The binder covered a face of the target built from neighboring strands and the loops that join them. Its middle was greasy, with a tryptophan, a leucine and two valines, while its rim was polar and carried several aspartates and a lysine. The target was a DUF2513 domain-containing protein from Oceanithermus sp., and the binder was an 81-residue helical minibinder. The structures, and whether each substitution strengthened or weakened binding, were computed and never tested by measurement.

Target sequence: MELDWELFNSILKRVESMPPGDWLQLDDPLEVEHALLLRDGGLVELLDVSTHDGKAVVIKRLTLQGHNYLNHIRNETVYRKLKEYVAQSGGRFAFDVILALAKKYALGLMS

Starting binder sequence: SAAEEEMVRLVKRLIEAFFAGNKKKFERTKREIVRLAKRNGMSKRMVVFLARATLRRYPKYDGKRKREFMRKVESFAKELE

Here is the predicted structure of the unmutated complex.
Amino acid sequence: MELDWELFNSILKRVESMPPGDWLQLDDPLEVEHALLLRDGGLVELLDVSTHDGKAVVIKRLTLQGHNYLNHIRNETVYRKLKEYVAQSGGRFAFDVILALAKKYALGLMS
Amino acid sequence: SAAEEEMVRLVKRLIEAFFAGNKKKFERTKREIVRLAKRNGMSKRMVVFLARATLRRYPKYDGKRKREFMRKVESFAKELE
């Protein structure tokens, strides 16, 4: 399964838009796999509600790191630079590199 | 949290007991769910949400019976209001 950077971003934005106390259920296989990677990367907290017959997760909230990442990519220059990196990688990017680059590009704009 | 993970385990047990027709296990598990929820401040809304989310992961079960299951969950979760 190839990773989809924009799907990561879409899931994070959907979680951010949730009212306090509401949780986001995902049961599309591709979305579930991306959410699990976001959990592994420390960007969301989730519960795995999978059964033998199907995978699903419930995303409870963004972590601080998830919020910070989204804030960095709201800057159009940061977003564009990341998009170029993903395109140049041929879609074979590492998400931990994405996180580091987002911070690096955001810090570079402060100067 | 550990309590939320235990709630998911209990919800799975509740679903499986209902569809197996095991009334004793269903009633016992229902009581465990209510006790766990009260001890941990879990709302009716959260218990109902987890039950529905988990139930969707049993695609082979009959839809009419799934609706009956959810009505039972809504009913006993009123104890958490």

In the starting model, helix 1 of the binder placed E4 against L47 and K60 of the target, V8 against V49, and K12 near S50. Helix 3 supplied most of the remaining contacts: R45 paired with D22, M46, F49 and L50 surrounded W23, and A53, R56 and R57 lay along Q25, D27, T51 and A56. The loop after it, with Y58 and P59, reached T51 and D53. This design was the first parent sequence. A substitution was carried forward only when it was predicted to improve on the current parent.

### L50M, helix 3

The first mutant replaced L50, which rested on W23 and L47 of the target, with methionine. Predicted affinity decreased, and the parent sequence was retained. The mutant complex was not modelled with confidence, so no contacts could be assigned to M50. Both side chains are hydrophobic, so the difference may lie in shape: leucine is branched and compact, methionine long and flexible.

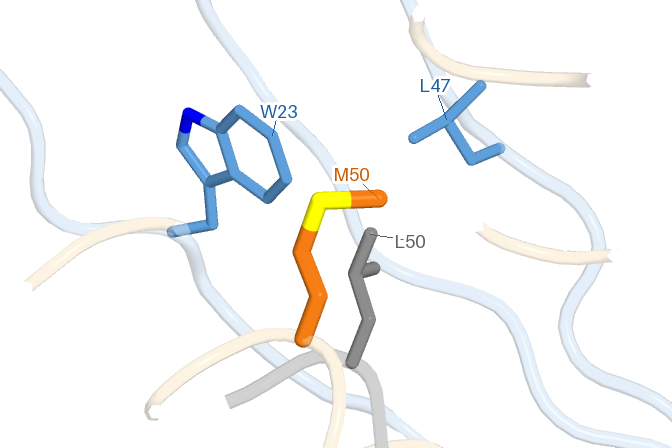
L50M beside target residues W23 and L47, with the old side chain in gray, the new one in orange and the target's residues in blue. Throughout, dashed lines are the polar contacts of just the one model drawn; the text follows the consensus of the predictions, so the two can differ.

### F49M, helix 3

F49 of the parent sequence lay against W23 and V58 of the target, and this mutant carried methionine there. Predicted binding was essentially unchanged, and the substitution was not carried forward. M49 still touched W23 but no longer V58. Its hydrophobic contact with the tryptophan probably made up for the lost ring.

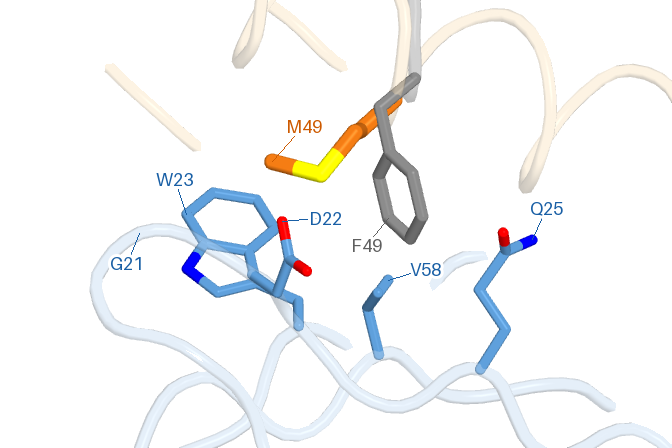
F49M, drawn with target residues G21, D22, W23, Q25 and V58.

### V34I, helix 2

V34 had no steady contact with the target, and isoleucine added only one carbon to it. The substitution was predicted to be harmless, and the parent sequence stood. I34 made no steady contact either, which probably explains the lack of effect.

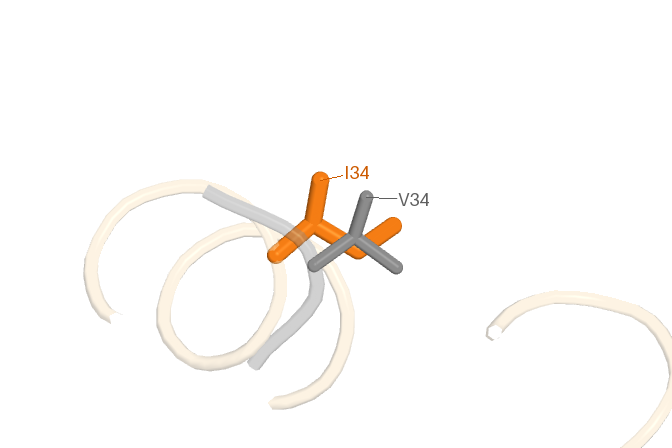
V34I in helix 2, with no target residue close enough to be drawn.

### K12Y, helix 1

The side chain of K12 formed a hydrogen bond to the backbone of target S50. Tyrosine took its place in this mutant. Predicted affinity decreased, so K12 was kept. The model gave no reliable placement for the mutant, and the fate of the hydrogen bond is therefore unknown. Tyrosine lacks lysine's charge and its flexible chain, and either loss may have mattered.

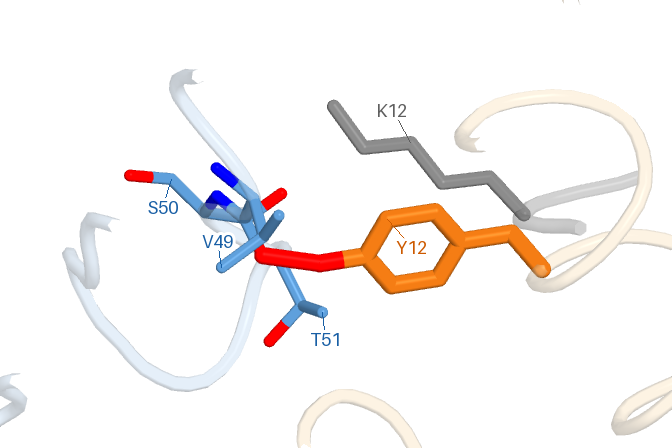
K12Y near target residues V49, S50 and T51.

### V8W, helix 1

V8 made a small hydrophobic contact with V49 of the target, and this mutant put tryptophan in its place. The substitution was predicted to be harmful and was dropped. No trustworthy arrangement of the complex emerged from which to read new contacts. Tryptophan is far larger than valine, and the likeliest difficulty was a lack of room.

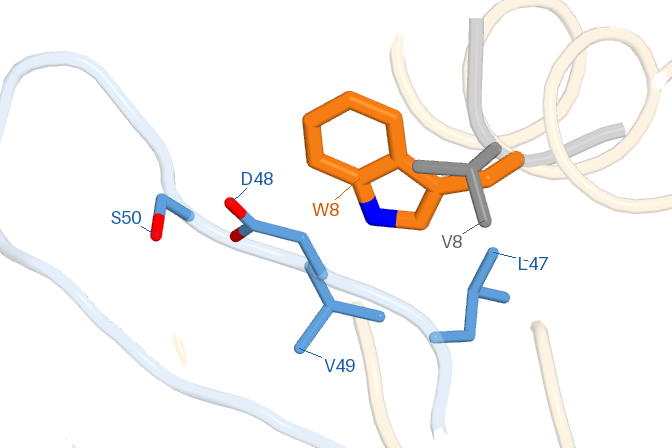
V8W near target residues L47, D48, V49 and S50.

### K12R, helix 1

Position 12 was changed again, this time from lysine to arginine, with the same hydrogen bond to the backbone of target S50 at stake. Predicted binding was unchanged, and the parent sequence kept its lysine. R12 formed that hydrogen bond too. Arginine is also long, flexible and positively charged, which probably let it stand in for lysine.

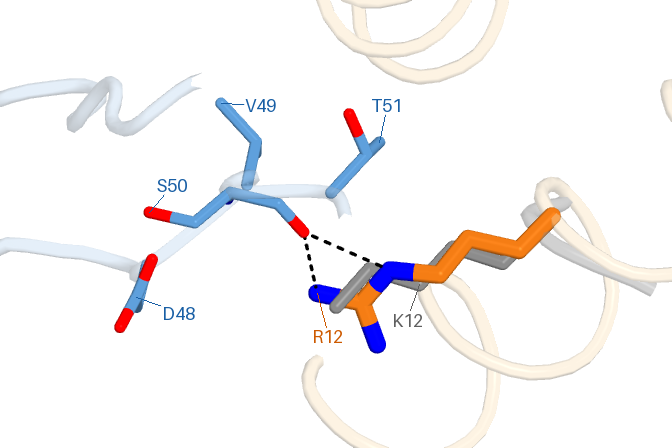
K12R near target residues D48, V49, S50 and T51.

### K25E, helix 2

K25 had no steady contact with the target, and glutamate reversed its charge. Even so, the substitution was predicted to be harmless, though it was not carried forward. E25 likewise stayed out of steady contact, so its charge was probably too remote to matter much.

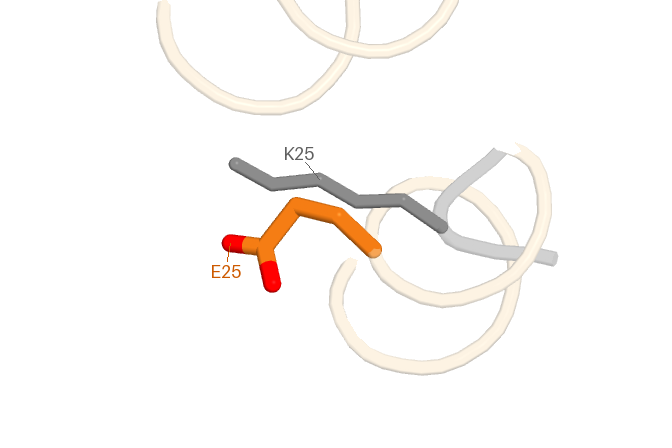
K25E in helix 2, with no target residue close enough to be drawn.

### K12V, helix 1

In a third mutant at position 12, valine replaced the lysine that was hydrogen-bonded to the backbone of target S50. Predicted affinity fell, and the parent sequence was left as it was. The complex could not be modelled confidently. Valine's short hydrocarbon side chain cannot form a hydrogen bond, which fits the result.

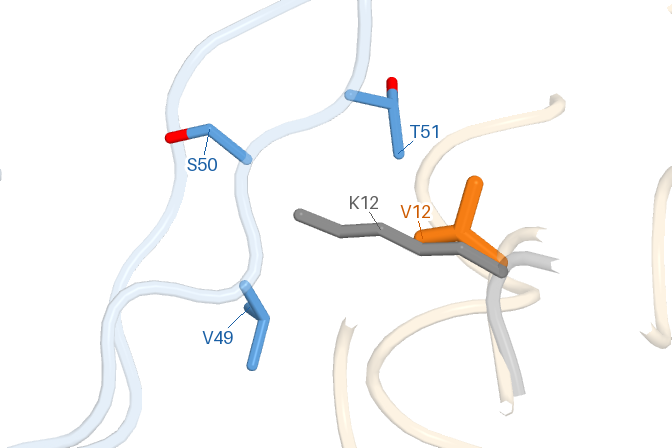
K12V near target residues V49, S50 and T51.

### M46Y, helix 3

M46 lay against target W23, and tyrosine was substituted for it. Predicted binding was reduced, so methionine remained. The model did not settle on a dependable position for the mutant, leaving Y46 without assignable contacts. A rigid ring may have fitted less easily beside the tryptophan than methionine's flexible chain.

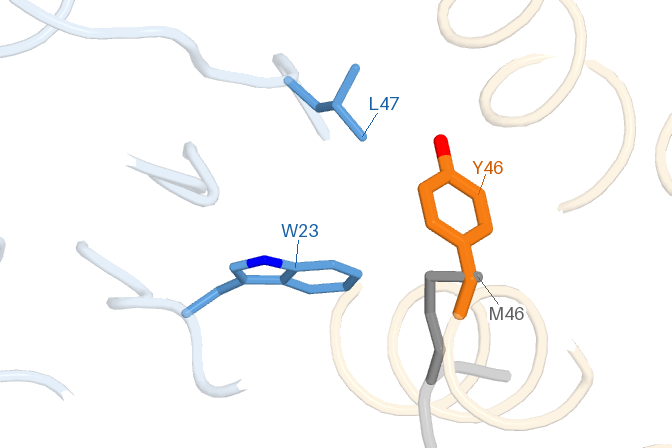
M46Y beside target residues W23 and L47.

### F49Y, helix 3

This mutant kept an aromatic ring at position 49, where F49 touched W23 and V58 of the target, but added a hydroxyl group. Predicted affinity stayed about the same, and phenylalanine was retained. Y49 kept both contacts and gained a side-chain hydrogen bond to the backbone of W23, while binder R56 no longer lay against target Q25. The gain and the loss may have roughly cancelled.

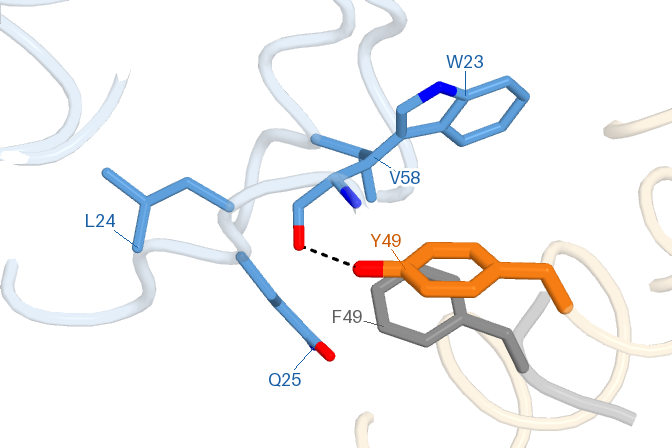
F49Y, drawn with target residues W23, L24, Q25 and V58.

### E4M, helix 1

E4 touched L47 and K60 of the target and formed a salt bridge with K60. Methionine replaced it. The substitution was predicted to be harmful, and E4 stayed. No confident model of the mutant complex was obtained. Methionine cannot pair with a lysine's charge, so the loss of a polar partner for K60 is the likely cause.

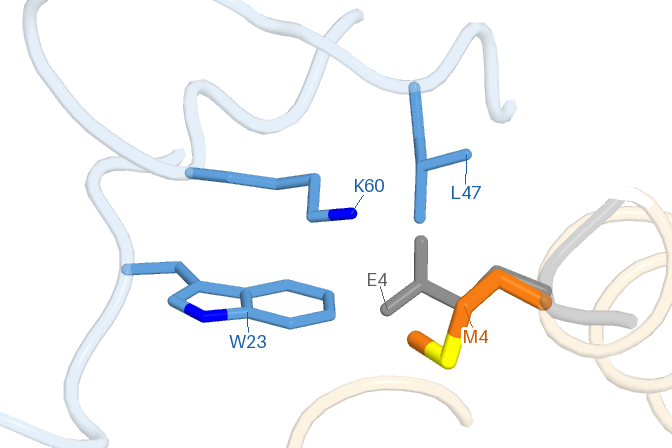
E4M near target residues W23, L47 and K60.

### P59K, loop after helix 3

P59 rested against D53 of the target, and lysine was substituted for it. Predicted binding was improved, and K59 was carried forward into a new parent sequence. K59 still lay against D53, and its backbone now formed a hydrogen bond to that residue. Binder R56 lost its packing against target Q25 but kept its hydrogen bond there. Lysine's positive charge beside an aspartate probably helped, as may its less constrained backbone.

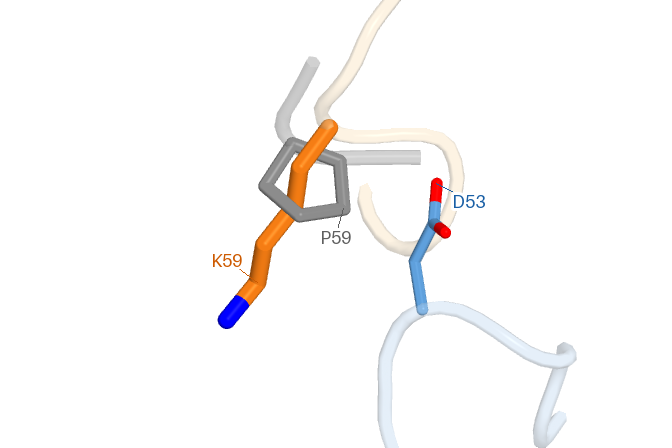
P59K beside target residue D53.

### V8F, helix 1

With K59 in place, phenylalanine was substituted for V8, which still touched target V49. Predicted affinity decreased, and the valine was kept. As with tryptophan at this position, the mutant complex was not placed reliably. Phenylalanine is smaller than tryptophan but still much bulkier than valine, so crowding remains the likely explanation.

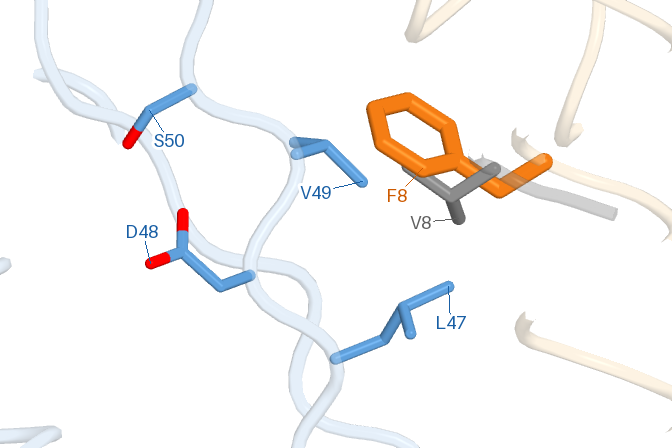
V8F near target residues L47, D48, V49 and S50.

### A53L, helix 3

A53 made a small contact with target Q25, and this mutant carried leucine instead. Predicted binding was reduced, and the alanine stayed. L53 touched Q25 and also V58, but elsewhere binder E4 lost its packing against K60 and binder R56 its hydrogen bond to Q25. The larger side chain may have gained its contact at the expense of its neighbors.

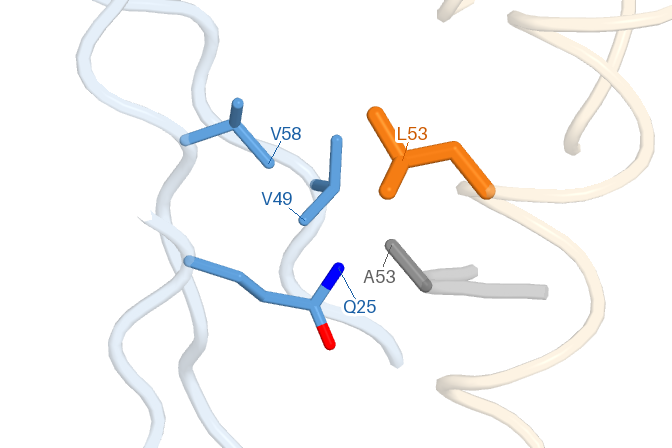
A53L near target residues Q25, V49 and V58.

### A53Q, helix 3

The same alanine, still against target Q25, was next replaced with glutamine. This too was predicted to be harmful, and the parent sequence did not change. The modelled complex was too uncertain to show what Q53 touched. Glutamine is polar where leucine is greasy, yet both are much larger than alanine, which again points to size.

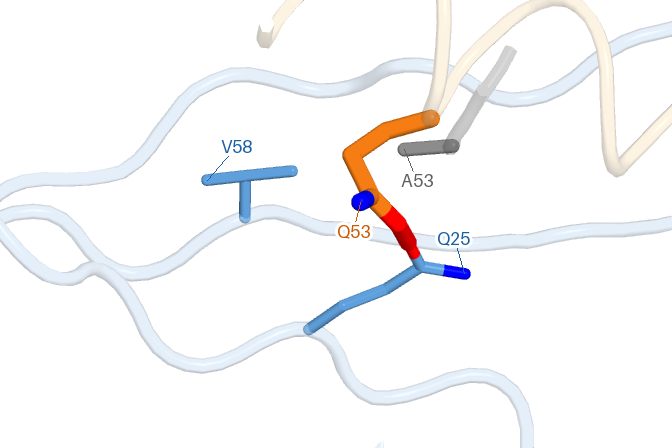
A53Q near target residues Q25 and V58.

### Y58E, loop after helix 3

Y58 lay against T51 of the target, and glutamate took its place. The substitution was predicted to be harmless and was not carried forward. E58 still touched T51, although its negative charge came close to that of target D53. Binder R57 gained a contact with G54, and binder R56 lost its hydrogen bond to Q25. These mixed changes do not clearly explain why the balance held.

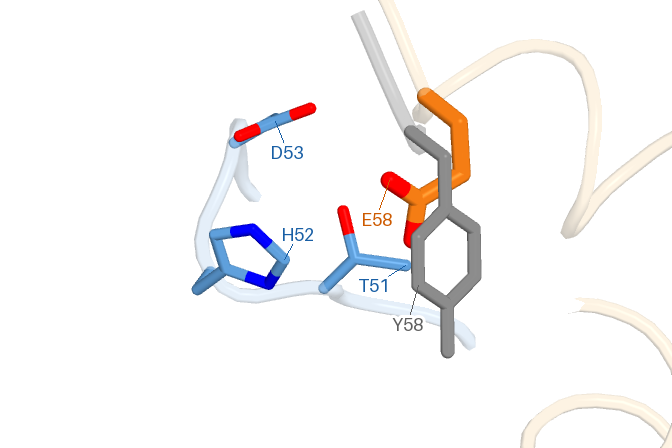
Y58E near target residues T51, H52 and D53.

### M46K, helix 3

Position 46 was revisited with lysine in place of the methionine that rested on target W23. Predicted affinity increased by a large margin, and K46 joined K59 in the new parent sequence. K46 touched the same tryptophan, so the list of contacts does not account for the size of the gain. One possibility is that a flexible, positively charged chain suits the face of an electron-rich aromatic ring.

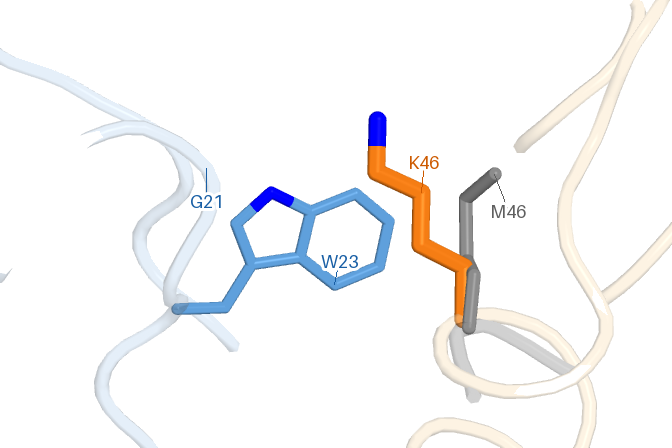
M46K beside target residues G21 and W23.

### E4Q, helix 1

E4, in contact with L47 and K60 of the target and salt-bridged to K60, was replaced with glutamine. Predicted binding was unchanged, and the glutamate was retained. Q4 touched W23 and L47 and formed a hydrogen bond to K60 in place of the salt bridge. Unlike methionine, glutamine still offered the lysine a polar partner, which may be why it was tolerated.

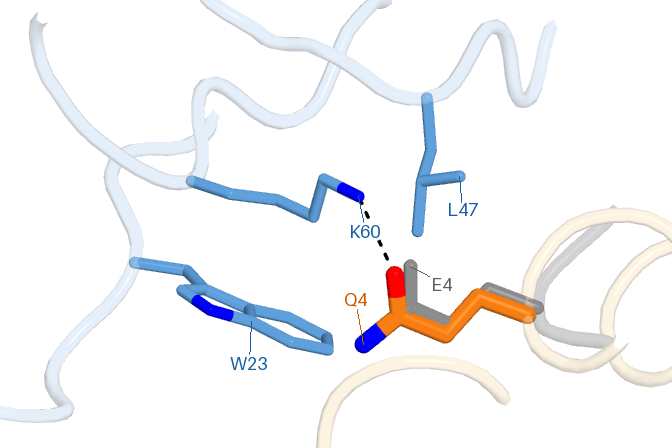
E4Q near target residues W23, L47 and K60.

### R57Q, helix 3

In the current parent sequence, R57 lay against D27, T51 and A56 of the target, and its backbone formed a hydrogen bond to T51. Glutamine replaced it. The substitution was predicted to be strongly helpful and was carried forward. Q57 kept the backbone hydrogen bond and the contacts with T51 and A56, touched G54 and let go of D27. Giving up a positive charge near an aspartate would not be expected to help, and the contacts do not explain so large a gain.

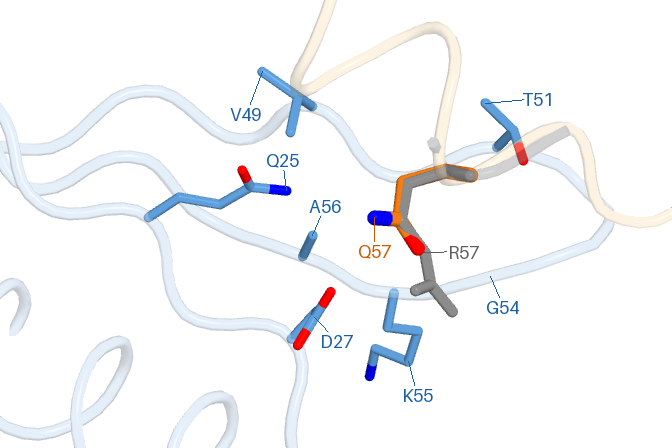
R57Q, drawn with target residues Q25, D27, V49, T51, G54, K55 and A56.

### The best design and what the target favors

The best design carried P59K, M46K and R57Q together, and its predicted affinity was far higher than that of the starting binder.

Final binder sequence: SAAEEEMVRLVKRLIEAFFAGNKKKFERTKREIVRLAKRNGMSKRKVVFLARATLRQYKKYDGKRKREFMRKVESFAKELE

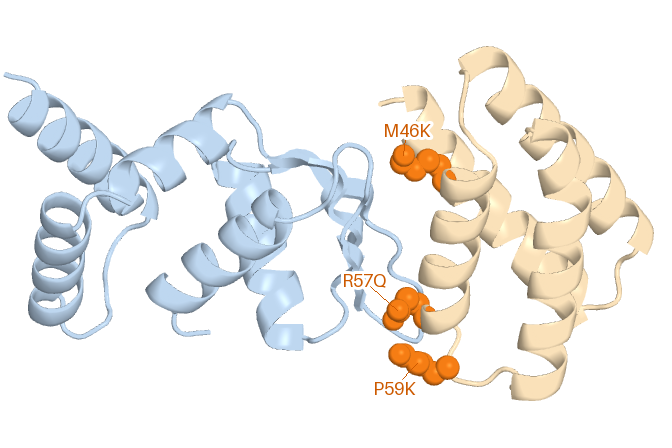
The whole final complex, with the target in pale blue, the binder in pale orange and the side chains that differ from the start as orange spheres.

The predictions favor a binder that grips W23 of the target from helix 3. Position 50 favored leucine over methionine. Position 49 was more forgiving, accepting phenylalanine, tyrosine or methionine, all able to lie against the tryptophan. At position 46 lysine was strongly preferred to methionine, and tyrosine did worse than methionine.

Helix 1 needed more specific chemistry. Position 4 called for a polar partner for target K60, and either glutamate or glutamine served, whereas methionine did not. Position 12 favored a long, positively charged side chain able to hydrogen-bond to the backbone of S50; tyrosine and valine were both poor there. Small residues were favored where the helices came close to the target: valine at position 8, where aromatic rings were predicted to be harmful, and alanine at position 53, where leucine and glutamine were.

Around the edge, lysine at position 59 suited D53, and glutamine at position 57 was strongly preferred to arginine, for reasons the contacts leave open. Position 58 tolerated both tyrosine and glutamate. The single changes tried at positions 25 and 34, away from the target, made little predicted difference. For this target, then, the predictions advise against bulk at positions 8 and 53, against losing the polar group at positions 4 and 12, and against assuming that a positive charge near an aspartate always helps: it appeared to at position 59, but not at position 57.